# Side-chain changes in a minibinder against a YbaB/EbfC family protein

The binder covers a largely helical surface of a YbaB/EbfC family DNA-binding protein, where aliphatic and aromatic side chains lie among charged ones. The starting design has 89 residues and meets this surface mainly through two helices. All structures are models, and every statement about binding rests on a prediction, not a measurement.

Target sequence: MGEHADRGANRELRARFDDVYGQYQQLRSGLDTLQARLAELRVTRRSADGQVTATVGAQGQLIDVELAPTVYRDRDAGALSRKITETIRAAATAASDATRDLVAEAMPAGSGSVDFLRTGDYAALLGRADAVLGRGEGKA

Starting binder sequence: SASSAIKAIRSLLKRLKALIRLLLTLRLALFLLDDDDDDDDDDDDDHDDDDDDSSSSQKKRIRRLIDWAEKQLKKFKKEIEEMIEEYGA

Predicted structure:
């Protein structure tokens, strides 16, 4: 009975394992590509008069602020400060949008990544991790 | 028995799928948290160290969970392969 029972069942189990592991390898490769693209993402915005240029990366980090020499002619520090702030804020918003678009394109809709990105709920993510890994007692 | 082994392998495959999906989300979450070095939140308390345990501990927990998840994935893969080979021998 064991000899006869294993021919089709064993082949089926190997096929399912290969399918699951193959899916993992494909998704991991896609994630590596996504992370490389996010690491290189740079979003630049300029003030309307071109005097301020700000560049922000995928994690929301400010990478660079460049001022045109003509800013010294205005002698209005308050106006310049507001212009810098608004330009950085615009760049950060655009970088956040670009990051969200790249993640949504690369990650499967049912993976839980979309829910995490939408909510930003790290506690929920860590709770799911503890449940899947069987670490529940160490989380509290 | 053969029936018991098949059920065990199917259960491990289900857990493997859940682990894979979790691992991908954890790696994305780690990347998103890692926008600066480990010590960019240094002004939220009167402690002298900038990012002692409170601000960077979440990132360290995720790194440890990723390490654990990858180890479990290798363990499940090996266990499933051994059970399939033993069942088919």
């Amino acid at each position: 009975m064991g000899e006869h029972a294993d021919r089709g069942a064993n082949r089926e189990l190997r096929a399912r394992f290969d399918d699951v592991y193959g899916q993992y390898q494909q998704l991991r490769s896609g994630l590596d590509t996504l992370q490389a693209r996010l690491a290189e993402l740079r979003v630049t915005r300029r003030s309307a008069d071109g005097q301020v240029t700000a560049t922000v990366g995928a994690q929301g980090q400010l990478i660079d602020v460049e001022l045109a020499p003509t800013v010294y002619r205005d002698r209005d520090a308050g106006a310049l400060s507001r212009k810098i702030t608004e330009t950085i804020r615009a760049a950060a918003t655009a970088a956040s949008d670009a990051t969200r678009d790249l993640v949504a394109e690369a990650m499967p809709a049912g993976s839980g990544s979309v829910d995490f990105l939408r909510t930003g709920d790290y506690a929920a993510l860590l709770g799911r991790a503890d449940a899947v890994l069987g670490r529940g007692e160490g989380k509290a | 028995s053969a029936s018991s082994a098949i059920k065990a392998i199917r259960s491990l495959l289900k857990r493997l799928k859940a682990l894979i999906r979790l691992l991908l989300t954890l790696r994305l979450a780690l990347f998103l948290l890692d926008d600066d070095d480990d010590d960019d939140d240094d002004d939220d308390d009167d402690h002298d160290d900038d990012d002692d345990d409170s601000s960077s501990s979440q990132k360290k927990r995720i790194r440890r969970l990723i390490d654990w998840a990858e180890k479990q994935l290798k363990k499940f893969k090996k266990e499933i392969e051994e059970m399939i080979e033993e069942y088919g021998a």

Each trial alters the baseline, the best design so far, which is initially the starting design. Changes always refer to binder residues.

## Trial 1: R21S

Binder R21, in helix 1, only grazes target loop residues G110 and S111. With serine here, computed binding is essentially unchanged. The serine hydrogen-bonds to the target's S111 backbone and to R128, but such exposed bonds may do little more than replace bonds to water. The baseline stays.

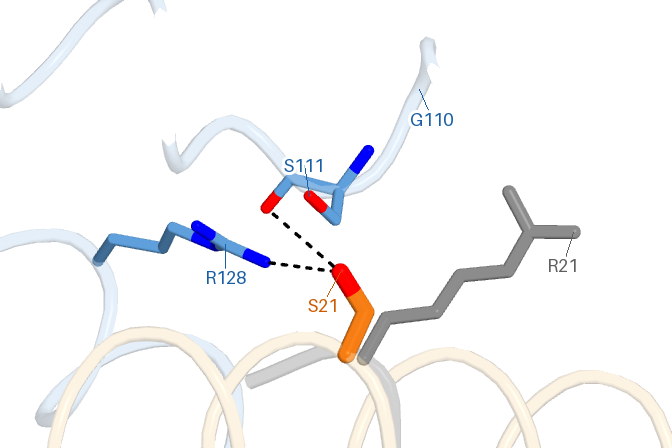
R21S near target G110, S111 and R128, with the old side chain in gray, the new one in orange and target residues in blue. Here and below, any dashes link polar atoms that lie close in one sampled model; the discussion ignores those that don't recur across predictions.

## Trial 2: L24V

In helix 1, binder L24 rests against target L27, L31 and M107. Valine leaves computed binding about level and is not kept. It loses target L31 but still reaches L27 and M107, apparently enough for this hydrophobic patch.

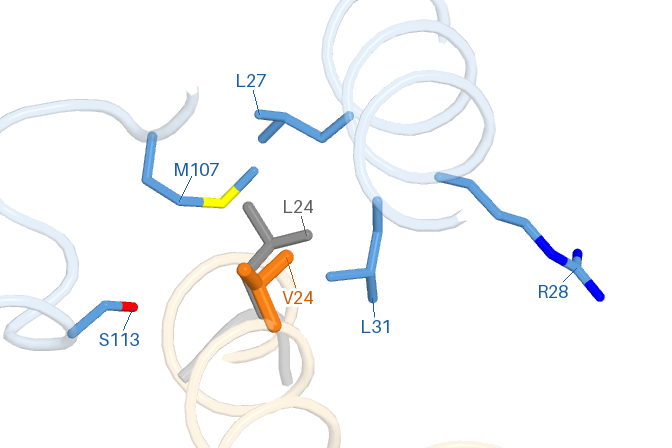
L24V with target L27, R28, L31, M107 and S113.

## Trial 3: E85D

Binder E85, in helix 2, makes marginal contact with target R14. Computed binding holds steady with aspartate, and the baseline stands. The shorter acid forms a salt bridge with R14, perhaps too exposed to add much.

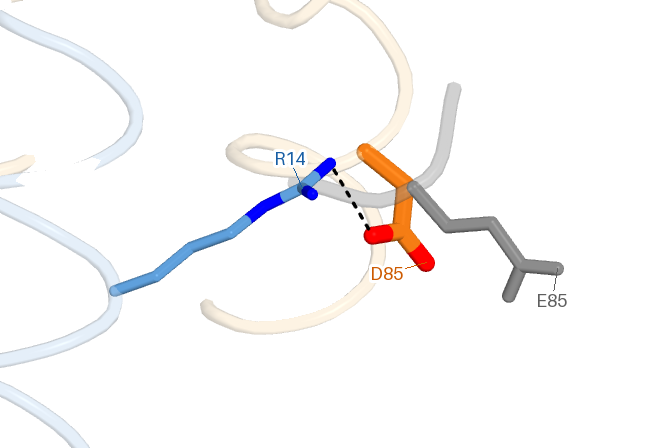
E85D beside target R14.

## Trial 4: L73F

Binder L73 leans from helix 2 onto target Y24. The change to phenylalanine has no clear effect on computed binding and is dropped. The ring touches target Y21 as well as Y24, a gain possibly offset by losses elsewhere, including that of binder I84 against target L13.

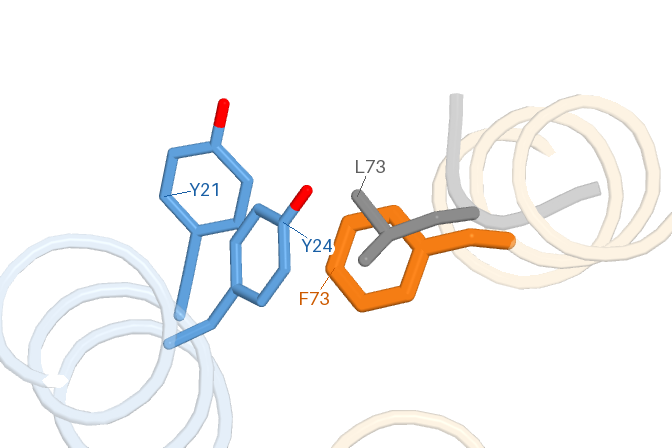
L73F with target Y21 and Y24.

## Trial 5: K17R

Binder K17, in helix 1, lies against target V20. Computed binding stays much the same with arginine, so lysine remains. Arginine preserves the V20 contact, presumably through its similar aliphatic stem, while bringing a positive charge close to target R16.

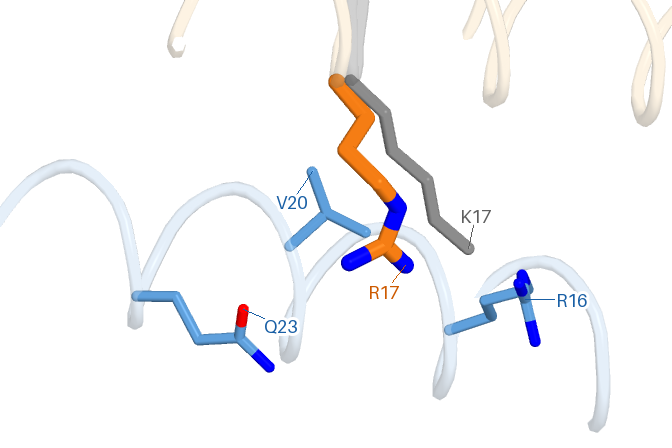
K17R with target R16, V20 and Q23.

## Trial 6: T25M

From helix 1, binder T25 hydrogen-bonds to target S113 and touches L125. Methionine moves computed binding neither up nor down appreciably and is not adopted. It lies against target G112, S113 and F116, so added packing may compensate for the missing hydroxyl.

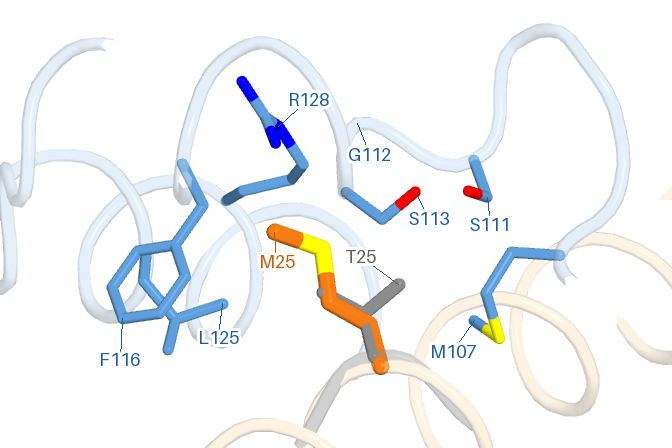
T25M among target M107, S111, G112, S113, F116, L125 and R128.

## Trial 7: D35Y

Binder D35, in the loop after helix 1, contacts target Q59. With tyrosine, computed binding is about the same and the baseline is retained. The ring meets target Q59 and Q61 and hydrogen-bonds to the latter, but binder F31 loses target A39, suggesting a trade of contacts.

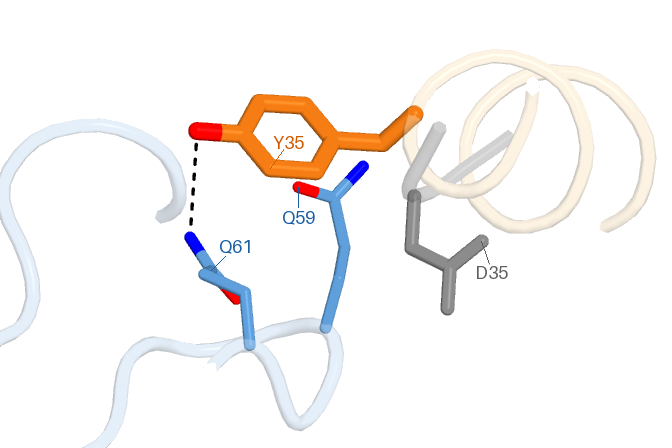
D35Y next to target Q59 and Q61.

## Trial 8: R21E, D35Y and E85R

Binder R21 in helix 1 skims target G110 and S111, loop residue D35 touches target Q59, and E85 in helix 2 brushes target R14. Together the changes leave computed binding level, and none is kept. Binder Y35 now contacts target Q59 and A39, hydrogen-bonding to the A39 backbone. Neither charge-reversed residue finds a lasting partner, which suggests that both positions are peripheral.

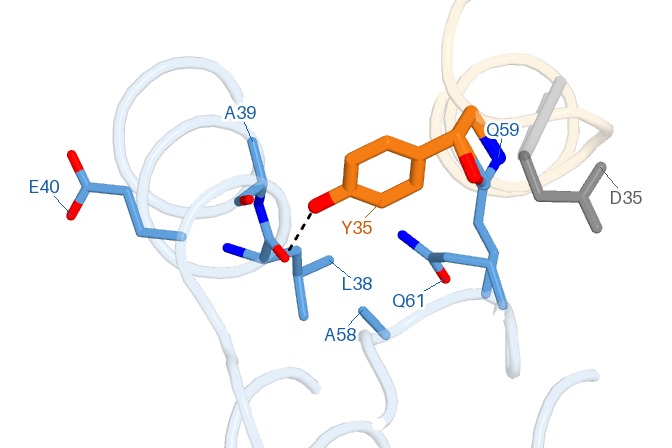
D35Y with target L38, A39, E40, A58, Q59 and Q61.

## Trial 9: I6Y

Near the start of helix 1, binder I6 touches target A9 and L13. Computed binding goes up sharply with tyrosine, and this design becomes the baseline. The ring keeps both partners and adds packing and a hydrogen bond with target E12. Binder R10 and Y87 also gain contact with target L13. A larger aromatic side chain probably helps seat this end of the binder against the target's first helix.

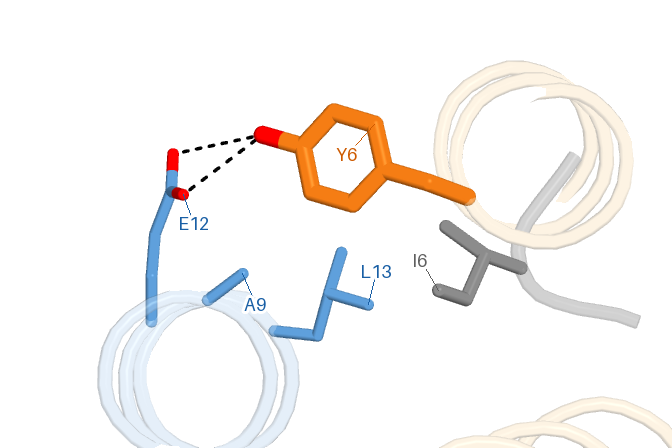
I6Y with target A9, E12 and L13.

## Trial 10: L13I

Binder L13, in helix 1, sits against target R16 and F17. Isoleucine makes little difference to computed binding, and the I6Y baseline stays. It retains both partners and adds target V20, so either aliphatic shape seems to fit.

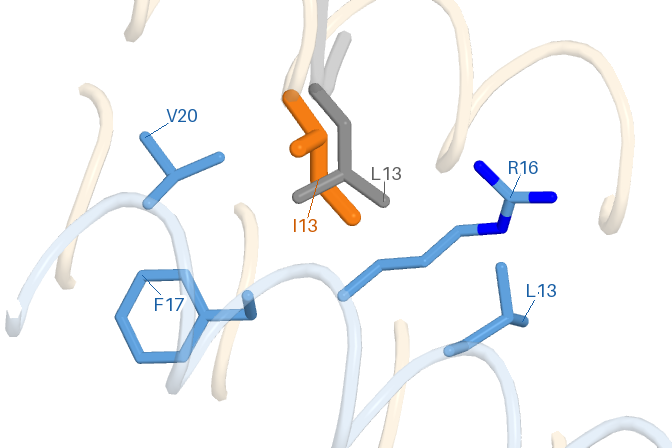
L13I with target L13, R16, F17 and V20.

## Trial 11: L13P, F31Y and L33I

All three positions are in helix 1. Binder L13 touches target R16 and F17, and L33 touches target Y122. Binder F31 lies against target Q35, L38 and A39, with a backbone hydrogen bond to Q59. Computed binding goes down steeply, and the changes are discarded. The complex cannot be modelled reliably, so new contacts are unknown. Proline is a plausible cause because it interrupts helical hydrogen bonding, but its effect is not isolated.

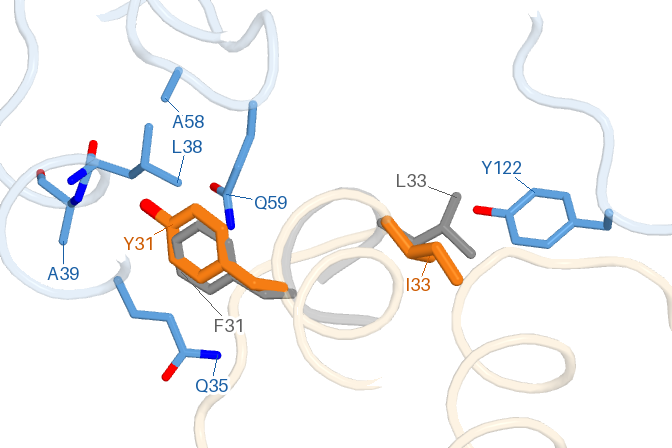
F31Y and L33I with target Q35, L38, A39, A58, Q59 and Y122.

## Trial 12: Y87R

At the end of helix 2, binder Y87 covers target A9, N10 and L13. Arginine brings computed binding far down and is rejected. It reaches only target N10, while binder Y6 loses its bond to target E12 and binder R10 loses its packing against target L13 and R16. A flexible, charged side chain likely replaces the ring poorly on this partly nonpolar patch.

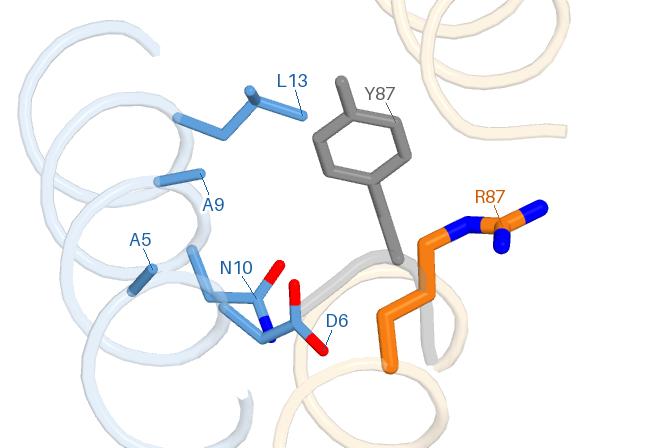
Y87R with target A5, D6, A9, N10 and L13.

## Trial 13: R27Q

Binder R27, in helix 1, touches target L31 and lies near the like charge of target R28. Computed binding scarcely moves with glutamine, which is not carried forward. The L31 contact survives and the charge pairing disappears, implying that any repulsion costs little.

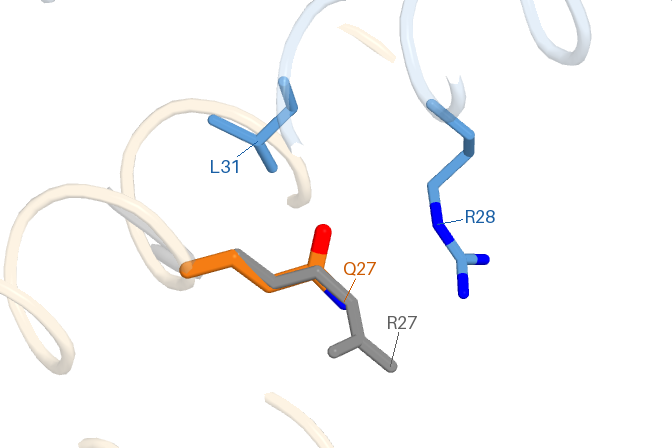
R27Q beside target R28 and L31.

## Trial 14: R15F

Binder R15, in helix 1, has no persistent target contact. With phenylalanine, computed binding goes down, so arginine stays. The ring reaches target V132 and G136, and these added contacts do not explain the decline.

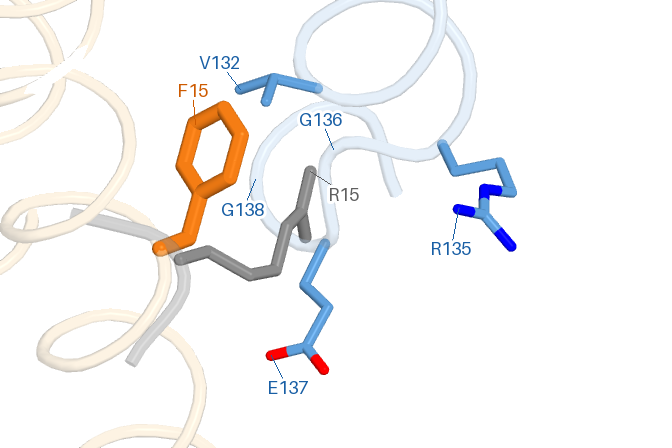
R15F with target V132, R135, G136, E137 and G138.

## Trial 15: K17W, E81Y and I84W

Binder K17 in helix 1 touches target V20. In helix 2, binder E81 touches target F17, and I84 spans target L13, R14 and F17. Computed binding goes down markedly, and the set is dropped. Binder W17 and Y81 keep the old partners, but W84 retains only target R14, and binder Y6 loses its bond to target E12. The added bulk may disturb the fit, though no single change can be blamed.

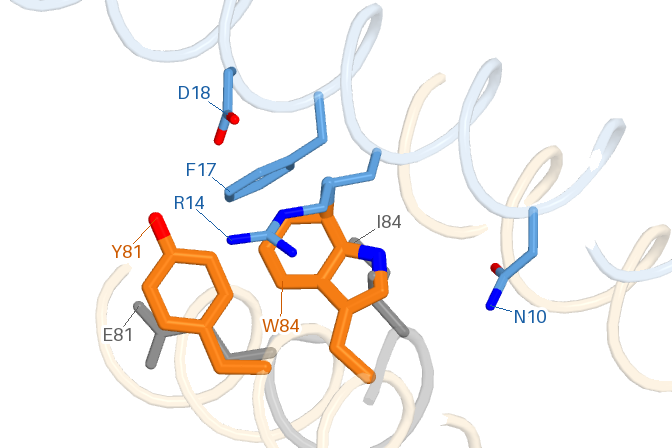
I84W and E81Y with target N10, R14, F17 and D18, the old binder overlaid on the new pose.

## Trial 16: K77N

From helix 2, binder K77 lies along target F17 and Y21. Asparagine causes a large fall in computed binding and is not kept. It touches only F17, and the distant binder Y6 loses its contacts with target A9 and L13 and its bond to E12. Lysine's long stem may brace the aromatic patch in a way that a short amide cannot.

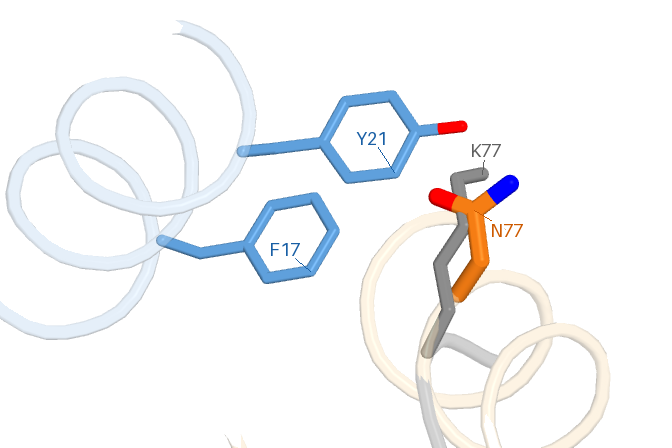
K77N with target F17 and Y21.

## Trial 17: L24M, L32M and I84D

In helix 1, binder L24 contacts target L27, L31 and M107, and L32 contacts target L117. Binder I84, in helix 2, meets target L13, R14 and F17. Computed binding goes up, and all three changes enter the baseline.

Both methionines keep the old partners, with binder M24 adding target P108 and M32 adding target Q59. Binder D84 gives up target L13 and F17 but forms a salt bridge with R14. Flexible packing and charge pairing may both help, although their shares cannot be separated. Binder Y6 no longer hydrogen-bonds to target E12, so that bond appears dispensable.

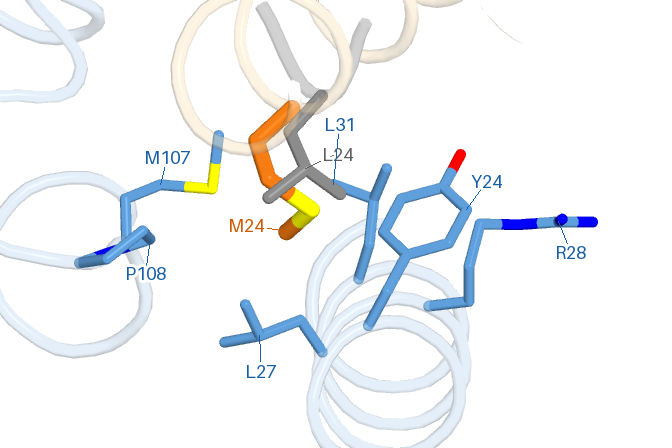
L24M among target Y24, L27, R28, L31, M107 and P108.

## The resulting design

The best design overall carries I6Y, L24M, L32M and I84D. Its modelled interface is confident, and its computed binding is far above that of the start.

Final binder sequence: SASSAYKAIRSLLKRLKALIRLLMTLRLALFMLDDDDDDDDDDDDDHDDDDDDSSSSQKKRIRRLIDWAEKQLKKFKKEIEEMDEEYGA

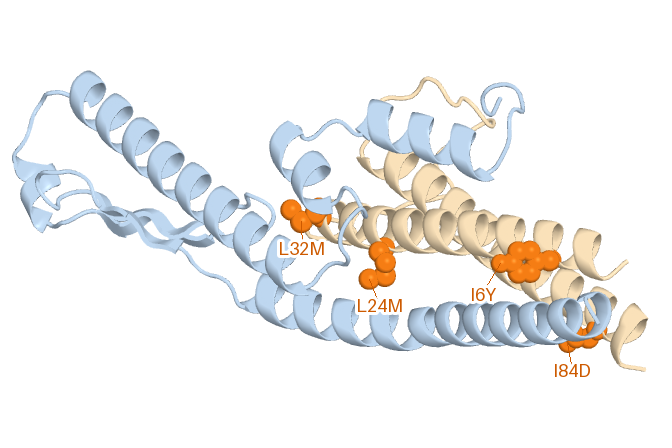
The final complex, with the target in pale blue, the binder in pale orange and side chains that differ from the start as orange spheres.

## What the predictions favor on this target

The predictions favor a long hydrophobic face on binder helix 1. Binder L13, L16 and I20 follow target F17, V20 and Y24. Binder M24, L28 and M32 cover target L27, L31, V103, M107 and L117, while binder L22 and L26 meet target L125, A129, V132 and L133. Many of these positions are never varied, so their role is inferred from contacts.

The clearest preferences lie along the target's first helix. Tyrosine is favored over isoleucine at binder position 6, against target A9 and L13. Tyrosine is also preferred to arginine at binder position 87, although it makes no steady contact in the final model. Binder position 77 suits lysine, which finally touches target Y21 and forms a salt bridge with D18. Aspartate at binder position 84, facing target R14, is supported only in combination with the two methionines.

Changes to avoid are K77N, Y87R and R15F, along with the proline-containing set and the bulky aromatic set at binder positions 17, 81 and 84. New polar bonds at binder positions 21, 35 and 85 bring no clear predicted gain, so an added contact alone is weak evidence of a better design.